Target: putative septation protein SpoVG, from Bacillota (possibly one domain of it): MQITDVRVRKIAAEGKMKAIVSVTFDNEFVVHDIKVIEGQNGLFIAMPSRKTPDGEFKDIAHPINTQTREKIQKAILGEYEKVKNEETVTEEKVEE
Parent binder, an 83-residue minibinder: SMADEMRMVDAIMDVVAEMKPESPEEEEVMLEFLLRHAMTPEGRAVLRAAGDSSGEAFKRFVREKMAALRPQFEREFRERQQQ

Here is the predicted structure of the unmutated complex.
């Protein structure tokens, strides 16, 4: 299973919730509404969830092993850092 | 709203810090857990009804969720460690 696209949909200016992203797998399947969050030990991701008929909240998509979790997190955080830096440089040039 | 979500995330992070997770993995699982169970329509209603800028009513709500769901959190953390 390959991560074939990461799209940063929104970037927050302040606070612990840093971004909302989408990830495409194998050019065939997409998961929306993954959050990038700053924890005490660095950035991590939170998967989208919904309320089930029994009243509990559960992730609607999630990795089921550490290797896949780390692969997804690395891809998202790499794209987040890249987009964050490009946005900063772009903003500086626009003011000129 | 994005502003409400940012306030809820900040408050949840404060509660996680209070609970002093013993590892980065436990912190991550606890934060994911509380985001799932407290950043909800009910949680947003608590945040808005209190109107306090410190978010103490919402933090109390988060603590109550964690206490009520502690066995579920423990199972999820154990499962994560076995992956």
């Amino acid at each position: 299973m390959q991560i074939t696209d990461v799209r940063v949909r929104k970037i927050a200016a302040e606070g612990k919730m840093k971004a909302i992203v989408s990830v495409t797998f194998d050019n065939e399947f997409v998961v929306h509404d993954i959050k990038v969050i700053e924890g005490q030990n660095g950035l991590f991701i939170a998967m989208p969830s919904r309320k089930t008929p029994d009243g509990e909240f559960k992730d609607i998509a999630h990795p089921i092993n550490t290797q896949t979790r780390e692969k997804i997190q690395k891809a998202i955080l790499g794209e987040y850092e890249k987009v964050k830096n490009e946005e900063t440089v772009t903003e500086e040039k626009v003011e000129e | 709203s994005m502003a409400d979500e940012m306030r809820m995330v900040d408050a949840i992070m404060d509660v996680v810090a209070e609970m002093k997770p013993e590892s980065p993995e436990e912190e991550e699982v606890m934060l994911e857990f509380l985001l799932r169970h407290a950043m909800t329509p009910e949680g947003r209603a608590v945040l808005r009804a209190a109107g306090d800028s410190s978010g103490e009513a919402f933090k109390r709500f988060v603590r109550e969720k964690m206490a009520a769901l502690r066995p579920q959190f423990e199972r999820e953390f154990r499962e994560r460690q076995q992956q």

Every structure and every ranking here is computed; nobody has measured whether any of these designs binds.

**Candidate 1: position 9**

Val9 lies in the binder's first helix. What does Val9Glu do, trading a small greasy side chain for a longer, negatively charged one?

Prediction: it ranks about level with the parent, which stays as it is. The parent's Val9 packs against Lys16, Met17 and Ile37 of the target. Glu9 keeps only Lys16, adding a hydrogen bond to that residue's backbone. The whole pose shifts, and binder Asp10 loses its own hydrogen bond to the Lys16 backbone. One plausible reading is that a favorable charge near Lys16 offsets the lost greasy contact.

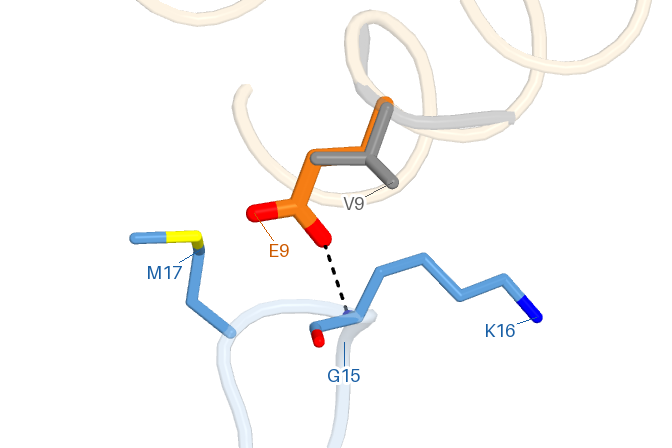
Val9Glu beside target residues Gly15, Lys16 and Met17, with the old side chain in gray, the new one in orange and the target in blue. These views use one predicted model apiece and draw its polar contacts as dashes; a bond that most other predictions lack is treated as absent in the text.

**Candidate 2: position 2**

Met2 sits at the start of helix 1. What changes with Met2Phe, which swaps a flexible greasy side chain for an aromatic one?

Prediction: this is a better predicted binder than the parent, so Met2Phe is carried forward. Met2 packs against target Ala12 alone, whereas Phe2 touches Lys10, Ala12, Met17 and Ile20. The likely reason is that the larger aromatic ring covers more of a mostly greasy patch.

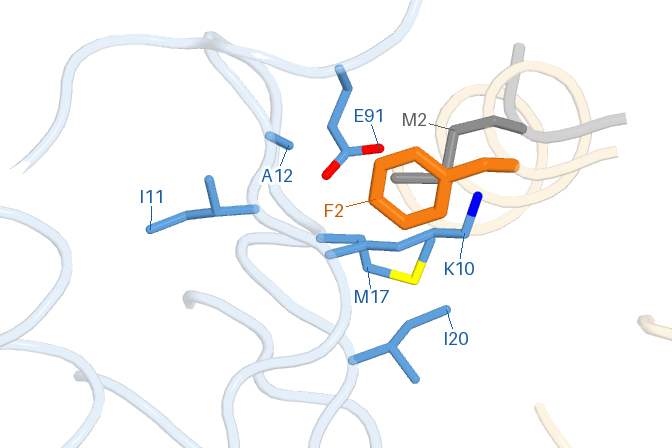
Met2Phe with target residues Lys10, Ile11, Ala12, Met17, Ile20 and Glu91.

**Candidate 3: position 10**

Asp10 is next to Val9 in helix 1. The replacement Asp10Asn keeps the size and removes the negative charge. Does the charge matter?

Prediction: the modelled interaction gets weaker, and the parent keeps Asp10. The listed contact does not change, since both Asp10 and Asn10 hydrogen-bond to the backbone of target Lys16. What differs is charge, so a negative side chain near the positive Lys16 probably helps in a way the contact alone does not show.

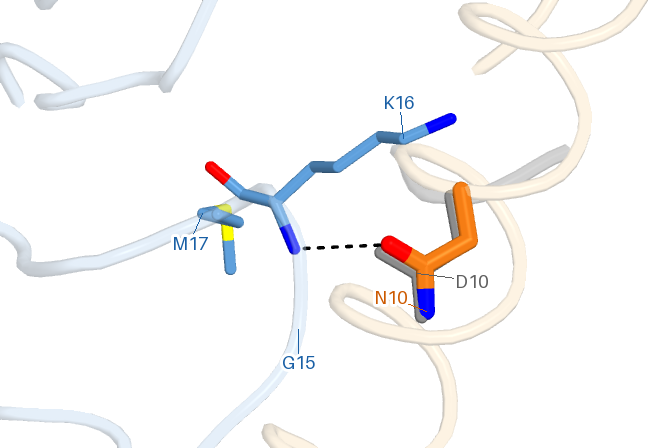
Asp10Asn near target residues Gly15, Lys16 and Met17.

**Candidate 4: position 83**

Gln83 is the binder's last residue, in a loop after helix 4. How does Gln83Ile fare, with a polar side chain becoming a purely greasy one?

Prediction: it ranks lower than the parent, which is retained. Gln83 hydrogen-bonds to target Arg69, while Ile83 finds no steady partner. Two other binder contacts also disappear: Met13 on Gly39, and Arg80 on Arg69. Isoleucine's side chain cannot hydrogen-bond, which probably accounts for at least part of the drop.

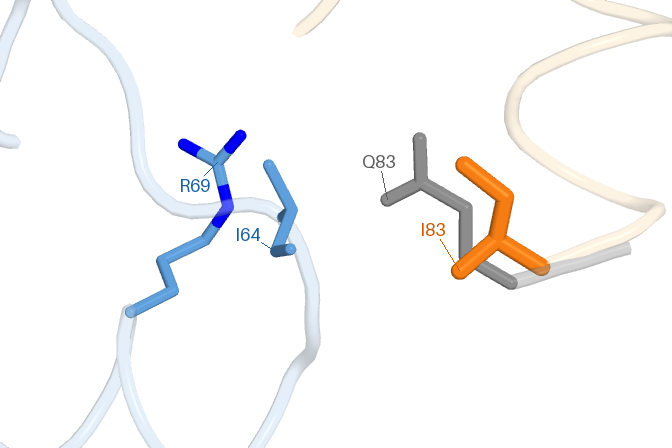
Gln83Ile with target residues Ile64 and Arg69.

**Candidate 5: position 9 again**

The parent still has Val9. What if the replacement is Val9Phe, greasy like valine but much bulkier?

Prediction: it is expected to hurt badly, falling far below the parent, which does not change. The model settles on no trustworthy arrangement for this candidate, so there are no new contacts to compare with valine's packing on Lys16, Met17 and Ile37. Bulk alone is not a full explanation, because Glu9 is also larger than valine and ranks level. A large, rigid aromatic ring may simply suit this spot poorly.

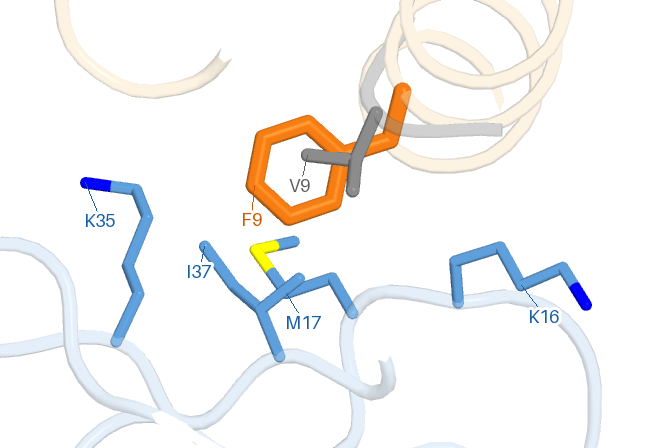
Val9Phe among target residues Lys16, Met17, Lys35 and Ile37.

**Candidate 6: position 17**

Ala17 is further along helix 1. What does Ala17Glu bring, replacing a tiny side chain with a long, charged one?

Prediction: the modelled interaction gets stronger, and Ala17Glu joins Met2Phe in the parent. Ala17 makes only a marginal contact with target Gln40; Glu17 packs properly against it. The simplest inference is reach: the longer side chain arrives where alanine falls short.

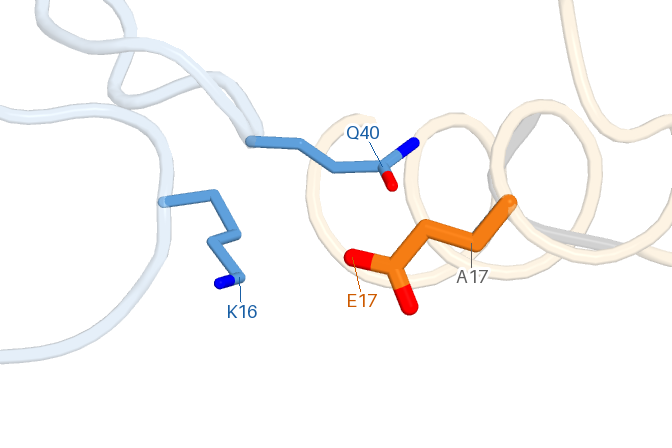
Ala17Glu with target residues Lys16 and Gln40.

**Candidate 7: position 31**

Leu31 is in helix 2. Leu31Gly removes the side chain altogether, and glycine usually loosens helices. Is that a price worth paying?

Prediction: this candidate ranks far higher than the parent and becomes the new one. On paper it gives contacts away, since Leu31 packs on target Ile37 and Phe44 while Gly31 only grazes Phe44. Elsewhere, though, binder Met13 now packs on both Ile37 and Phe44, and Glu27 gains a hydrogen bond to the backbone of Asn41. Removing leucine's bulk may make room for Met13, though the contacts do not prove it.

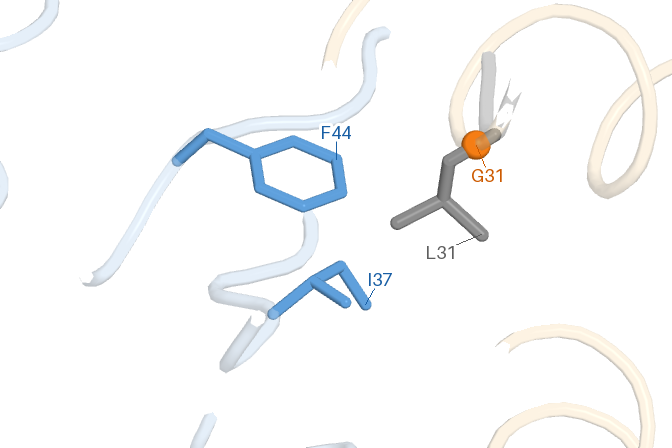
Leu31Gly beside target residues Ile37 and Phe44.

**Candidate 8: position 27**

Glu27 is also in helix 2. Glu27Asp preserves the charge on a shorter side chain. Does the length count?

Prediction: there is no real difference in rank, so the parent keeps Glu27. Glu27 packs on target Gly39 and Gln40 and hydrogen-bonds to Asn41 and to the backbones of Gln40 and Asn41. Asp27 holds just one hydrogen bond, to Gln40. Meanwhile binder Leu35 picks up packing on Phe44, which may partly compensate.

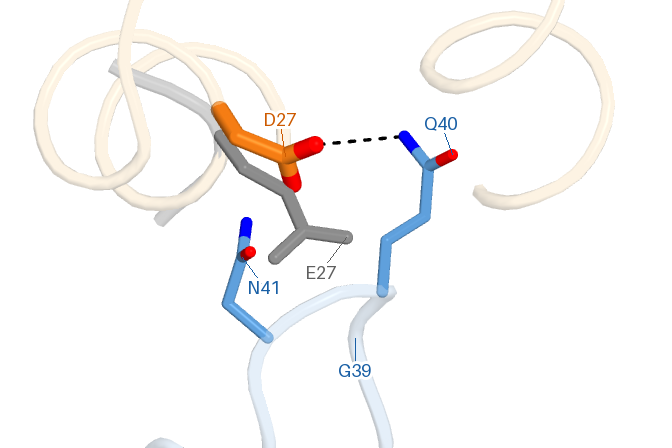
Glu27Asp with target residues Gly39, Gln40 and Asn41.

**Candidate 9: position 28**

Glu28 is the next residue in helix 2. What follows from Glu28Phe, a charged side chain giving way to an aromatic one?

Prediction: the candidate is neither a better nor a poorer predicted binder, and Glu28 stays in the parent. Both side chains pack on target Phe44, and Phe28 adds Asn41 and Gly42. More contact does not bring a higher rank here. Perhaps the gain is cancelled by the cost of exposing a greasy ring, but the contacts cannot settle that.

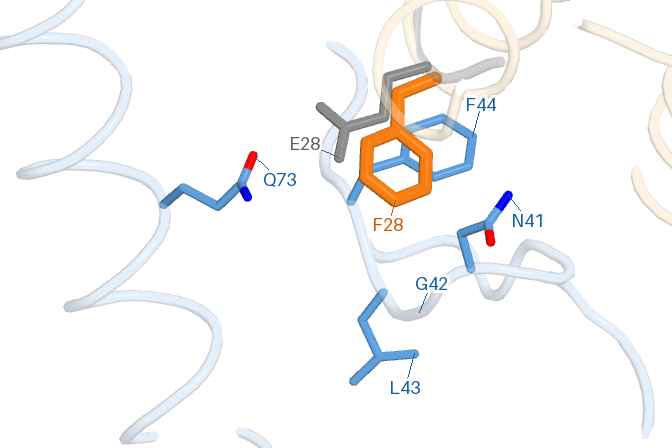
Glu28Phe near target residues Asn41, Gly42, Leu43, Phe44 and Gln73.

**Candidate 10: position 41**

Pro41 opens helix 3. How does Pro41Arg compare, with a compact, rigid residue becoming a long, positively charged one?

Prediction: its rank is essentially unchanged, and the parent goes on with Pro41. Pro41 packs on target Phe57, while Arg41 has no steady contact. Binder His37 packs on Phe57 instead, a substitution that may explain why so little is lost.

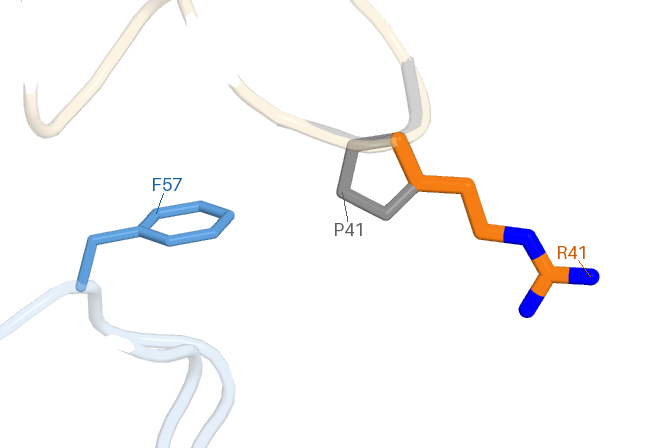
Pro41Arg beside target residue Phe57.

**Candidate 11: position 36**

Arg36 is in helix 2. What does Arg36Leu do, exchanging a long positive side chain for a shorter greasy one?

Prediction: it is expected to hurt, so Arg36 remains. In the parent, Arg36 forms a salt bridge with target Asp59 and packs on Ser49, Phe57 and Lys58. Leu36 still packs on Phe57 and Lys58 but loses the other two. Leucine carries no charge to pair with Asp59, the most likely cause of the lower rank.

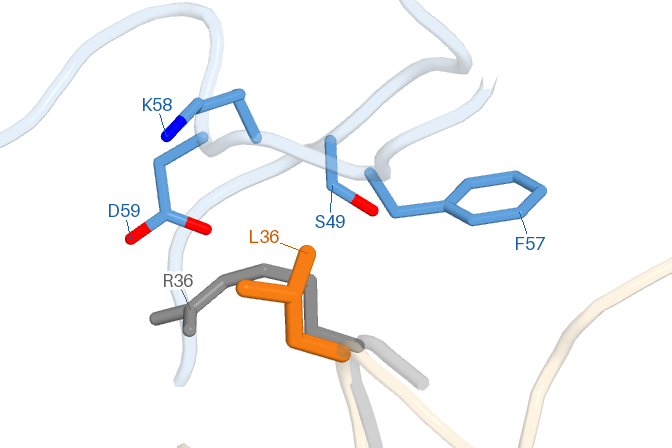
Arg36Leu with target residues Ser49, Phe57, Lys58 and Asp59.

**Candidate 12: position 27 again**

Glu27 is still in the parent. Glu27Ala goes further than aspartate did, removing both charge and length. Can the design spare them?

Prediction: apparently so, as the modelled interaction is about as strong as the parent's; the parent is kept. Ala27 only brushes Gln40 and Asn41, and all of Glu27's hydrogen bonds are gone. Leu35 again gains packing on target Phe44, as it does with Asp27, and that may soften the loss.

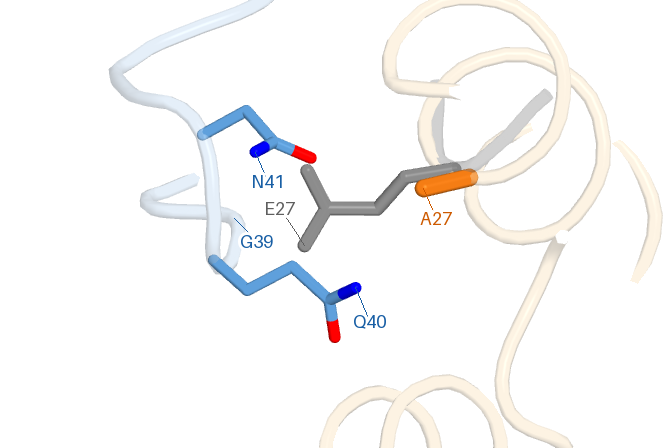
Glu27Ala with target residues Gly39, Gln40 and Asn41.

**Candidate 13: position 3**

Ala3 is near the start of helix 1. Does Ala3Leu, with a larger greasy side chain, find anything to hold?

Prediction: it ranks on a par with the parent, which keeps Ala3. The alanine has only a faint contact with target Glu96, and Leu3 has no steady contact at all. With so little at stake on either side, a flat result is unsurprising.

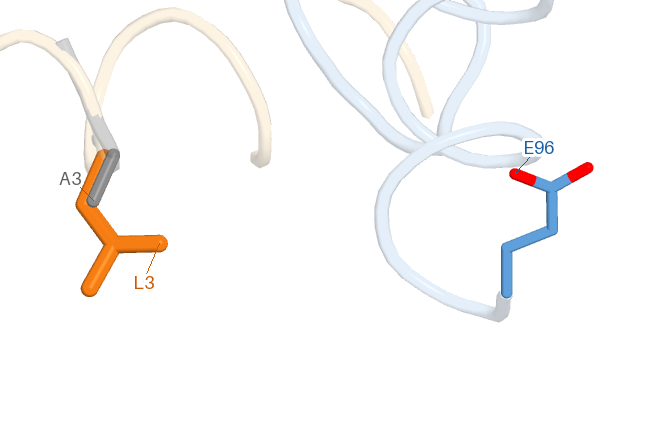
Ala3Leu near target residue Glu96.

**Candidate 14: position 3 again**

Glu96 of the target is negatively charged. Could Ala3Arg, long and positive, do better than leucine?

Prediction: no shift in rank is expected, and the parent still carries Ala3. Opposite charges might suggest a salt bridge, yet Arg3 shows no steady contact with Glu96 or any other target residue. A suitable charge helps only if it meets its partner.

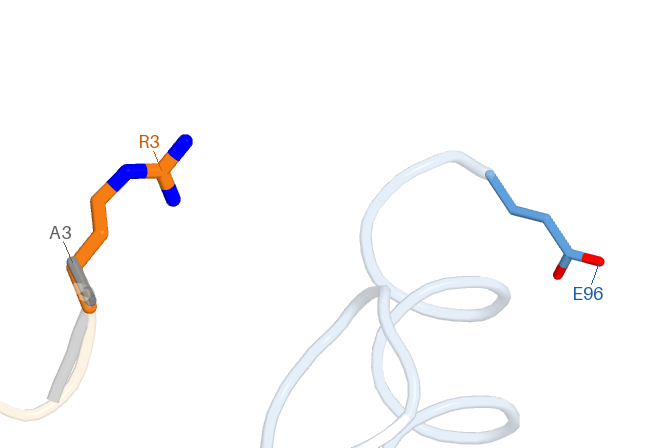
Ala3Arg near target residue Glu96.

**Candidate 15: position 72**

Gln72 is in helix 4. What happens with Gln72Val, where a polar side chain becomes a small greasy one?

Prediction: the candidate performs much like the parent, and Gln72 stays. Gln72 hydrogen-bonds to target Glu56, whereas Val72 touches nothing steadily. This hydrogen bond seems to contribute little to the predicted strength, unlike the one lost with Gln83Ile.

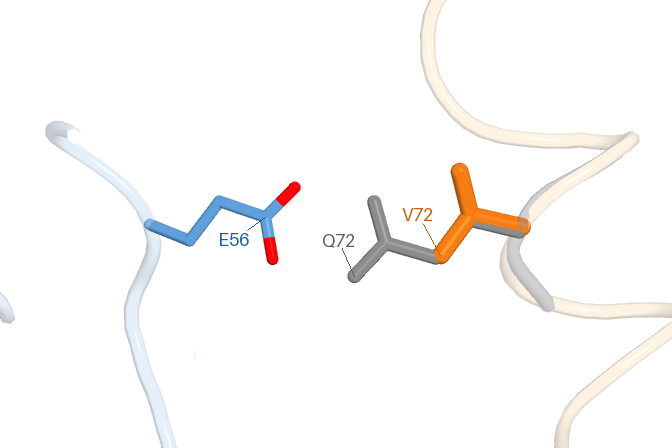
Gln72Val beside target residue Glu56.

**Candidate 16: position 4**

Asp4 is in helix 1. Does Asp4His, which swaps a negative side chain for an aromatic, polar one, alter anything?

Prediction: the two are about equal in rank, and the parent retains Asp4. Neither Asp4 nor His4 has a steady contact with the target, which fits the flat outcome.

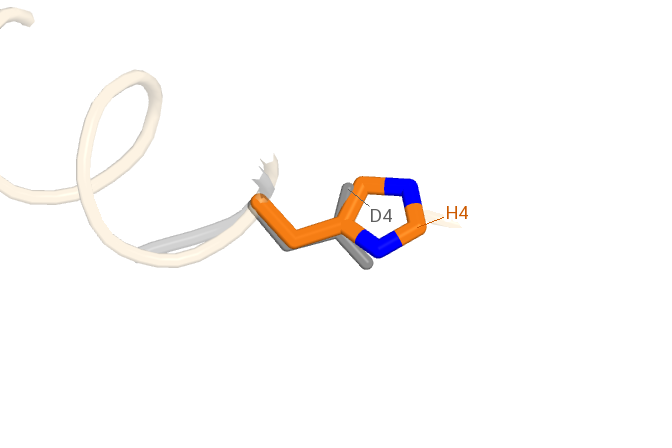
Asp4His, with no target residue close enough to be drawn.

**The best design**

The highest-ranked design is the parent left standing: the starting binder plus Met2Phe, Ala17Glu and Leu31Gly. It ranks far higher than the start, and its interface is modelled with confidence.

Best design: SFADEMRMVDAIMDVVEEMKPESPEEEEVMGEFLLRHAMTPEGRAVLRAAGDSSGEAFKRFVREKMAALRPQFEREFRERQQQ

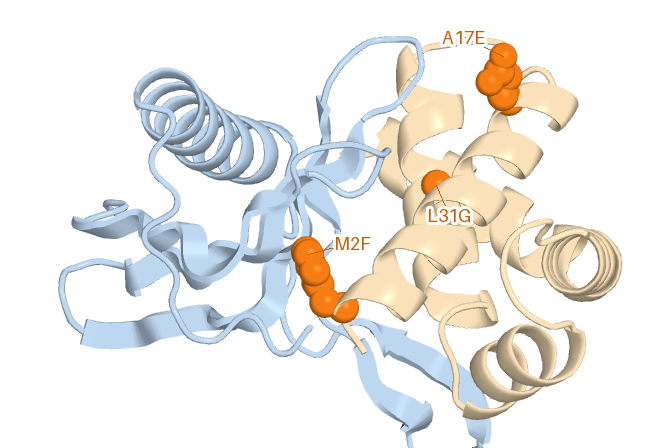
The whole complex, with the target in pale blue, the binder in pale orange and the side chains that differ from the start, at positions 2, 17 and 31, as orange spheres.

**What this target wants from a binder**

The predictions favor a first helix that is greasy where it meets Ala12, Met17 and Ile20, and negative near Lys16. Position 2 does best with an aromatic Phe. Position 9 suits a modest Val; Glu is tolerated, but Phe should be avoided. Position 10 needs the charge of Asp, not just its hydrogen bond. At position 17, a long Glu beats Ala; in the best design it packs on Gln40 and also forms a salt bridge with Lys16.

In helix 2, position 31 favors Gly over Leu, perhaps because Met13 can then reach Ile37 and Phe44. Position 36 calls for a positive Arg to pair with Asp59. At the far end of the chain, position 83 wants a polar Gln that can hydrogen-bond to Arg69, not a greasy Ile.

Other positions are forgiving. Replacements tried at 3, 4, 27, 28, 41 and 72 leave the rank about where it was, even when contacts vanish or multiply. Counting contacts is therefore a poor guide: it pays more to match charge near Lys16 and Asp59, to keep bulky rings away from position 9, and to ask whether a large side chain is crowding a better-placed neighbor.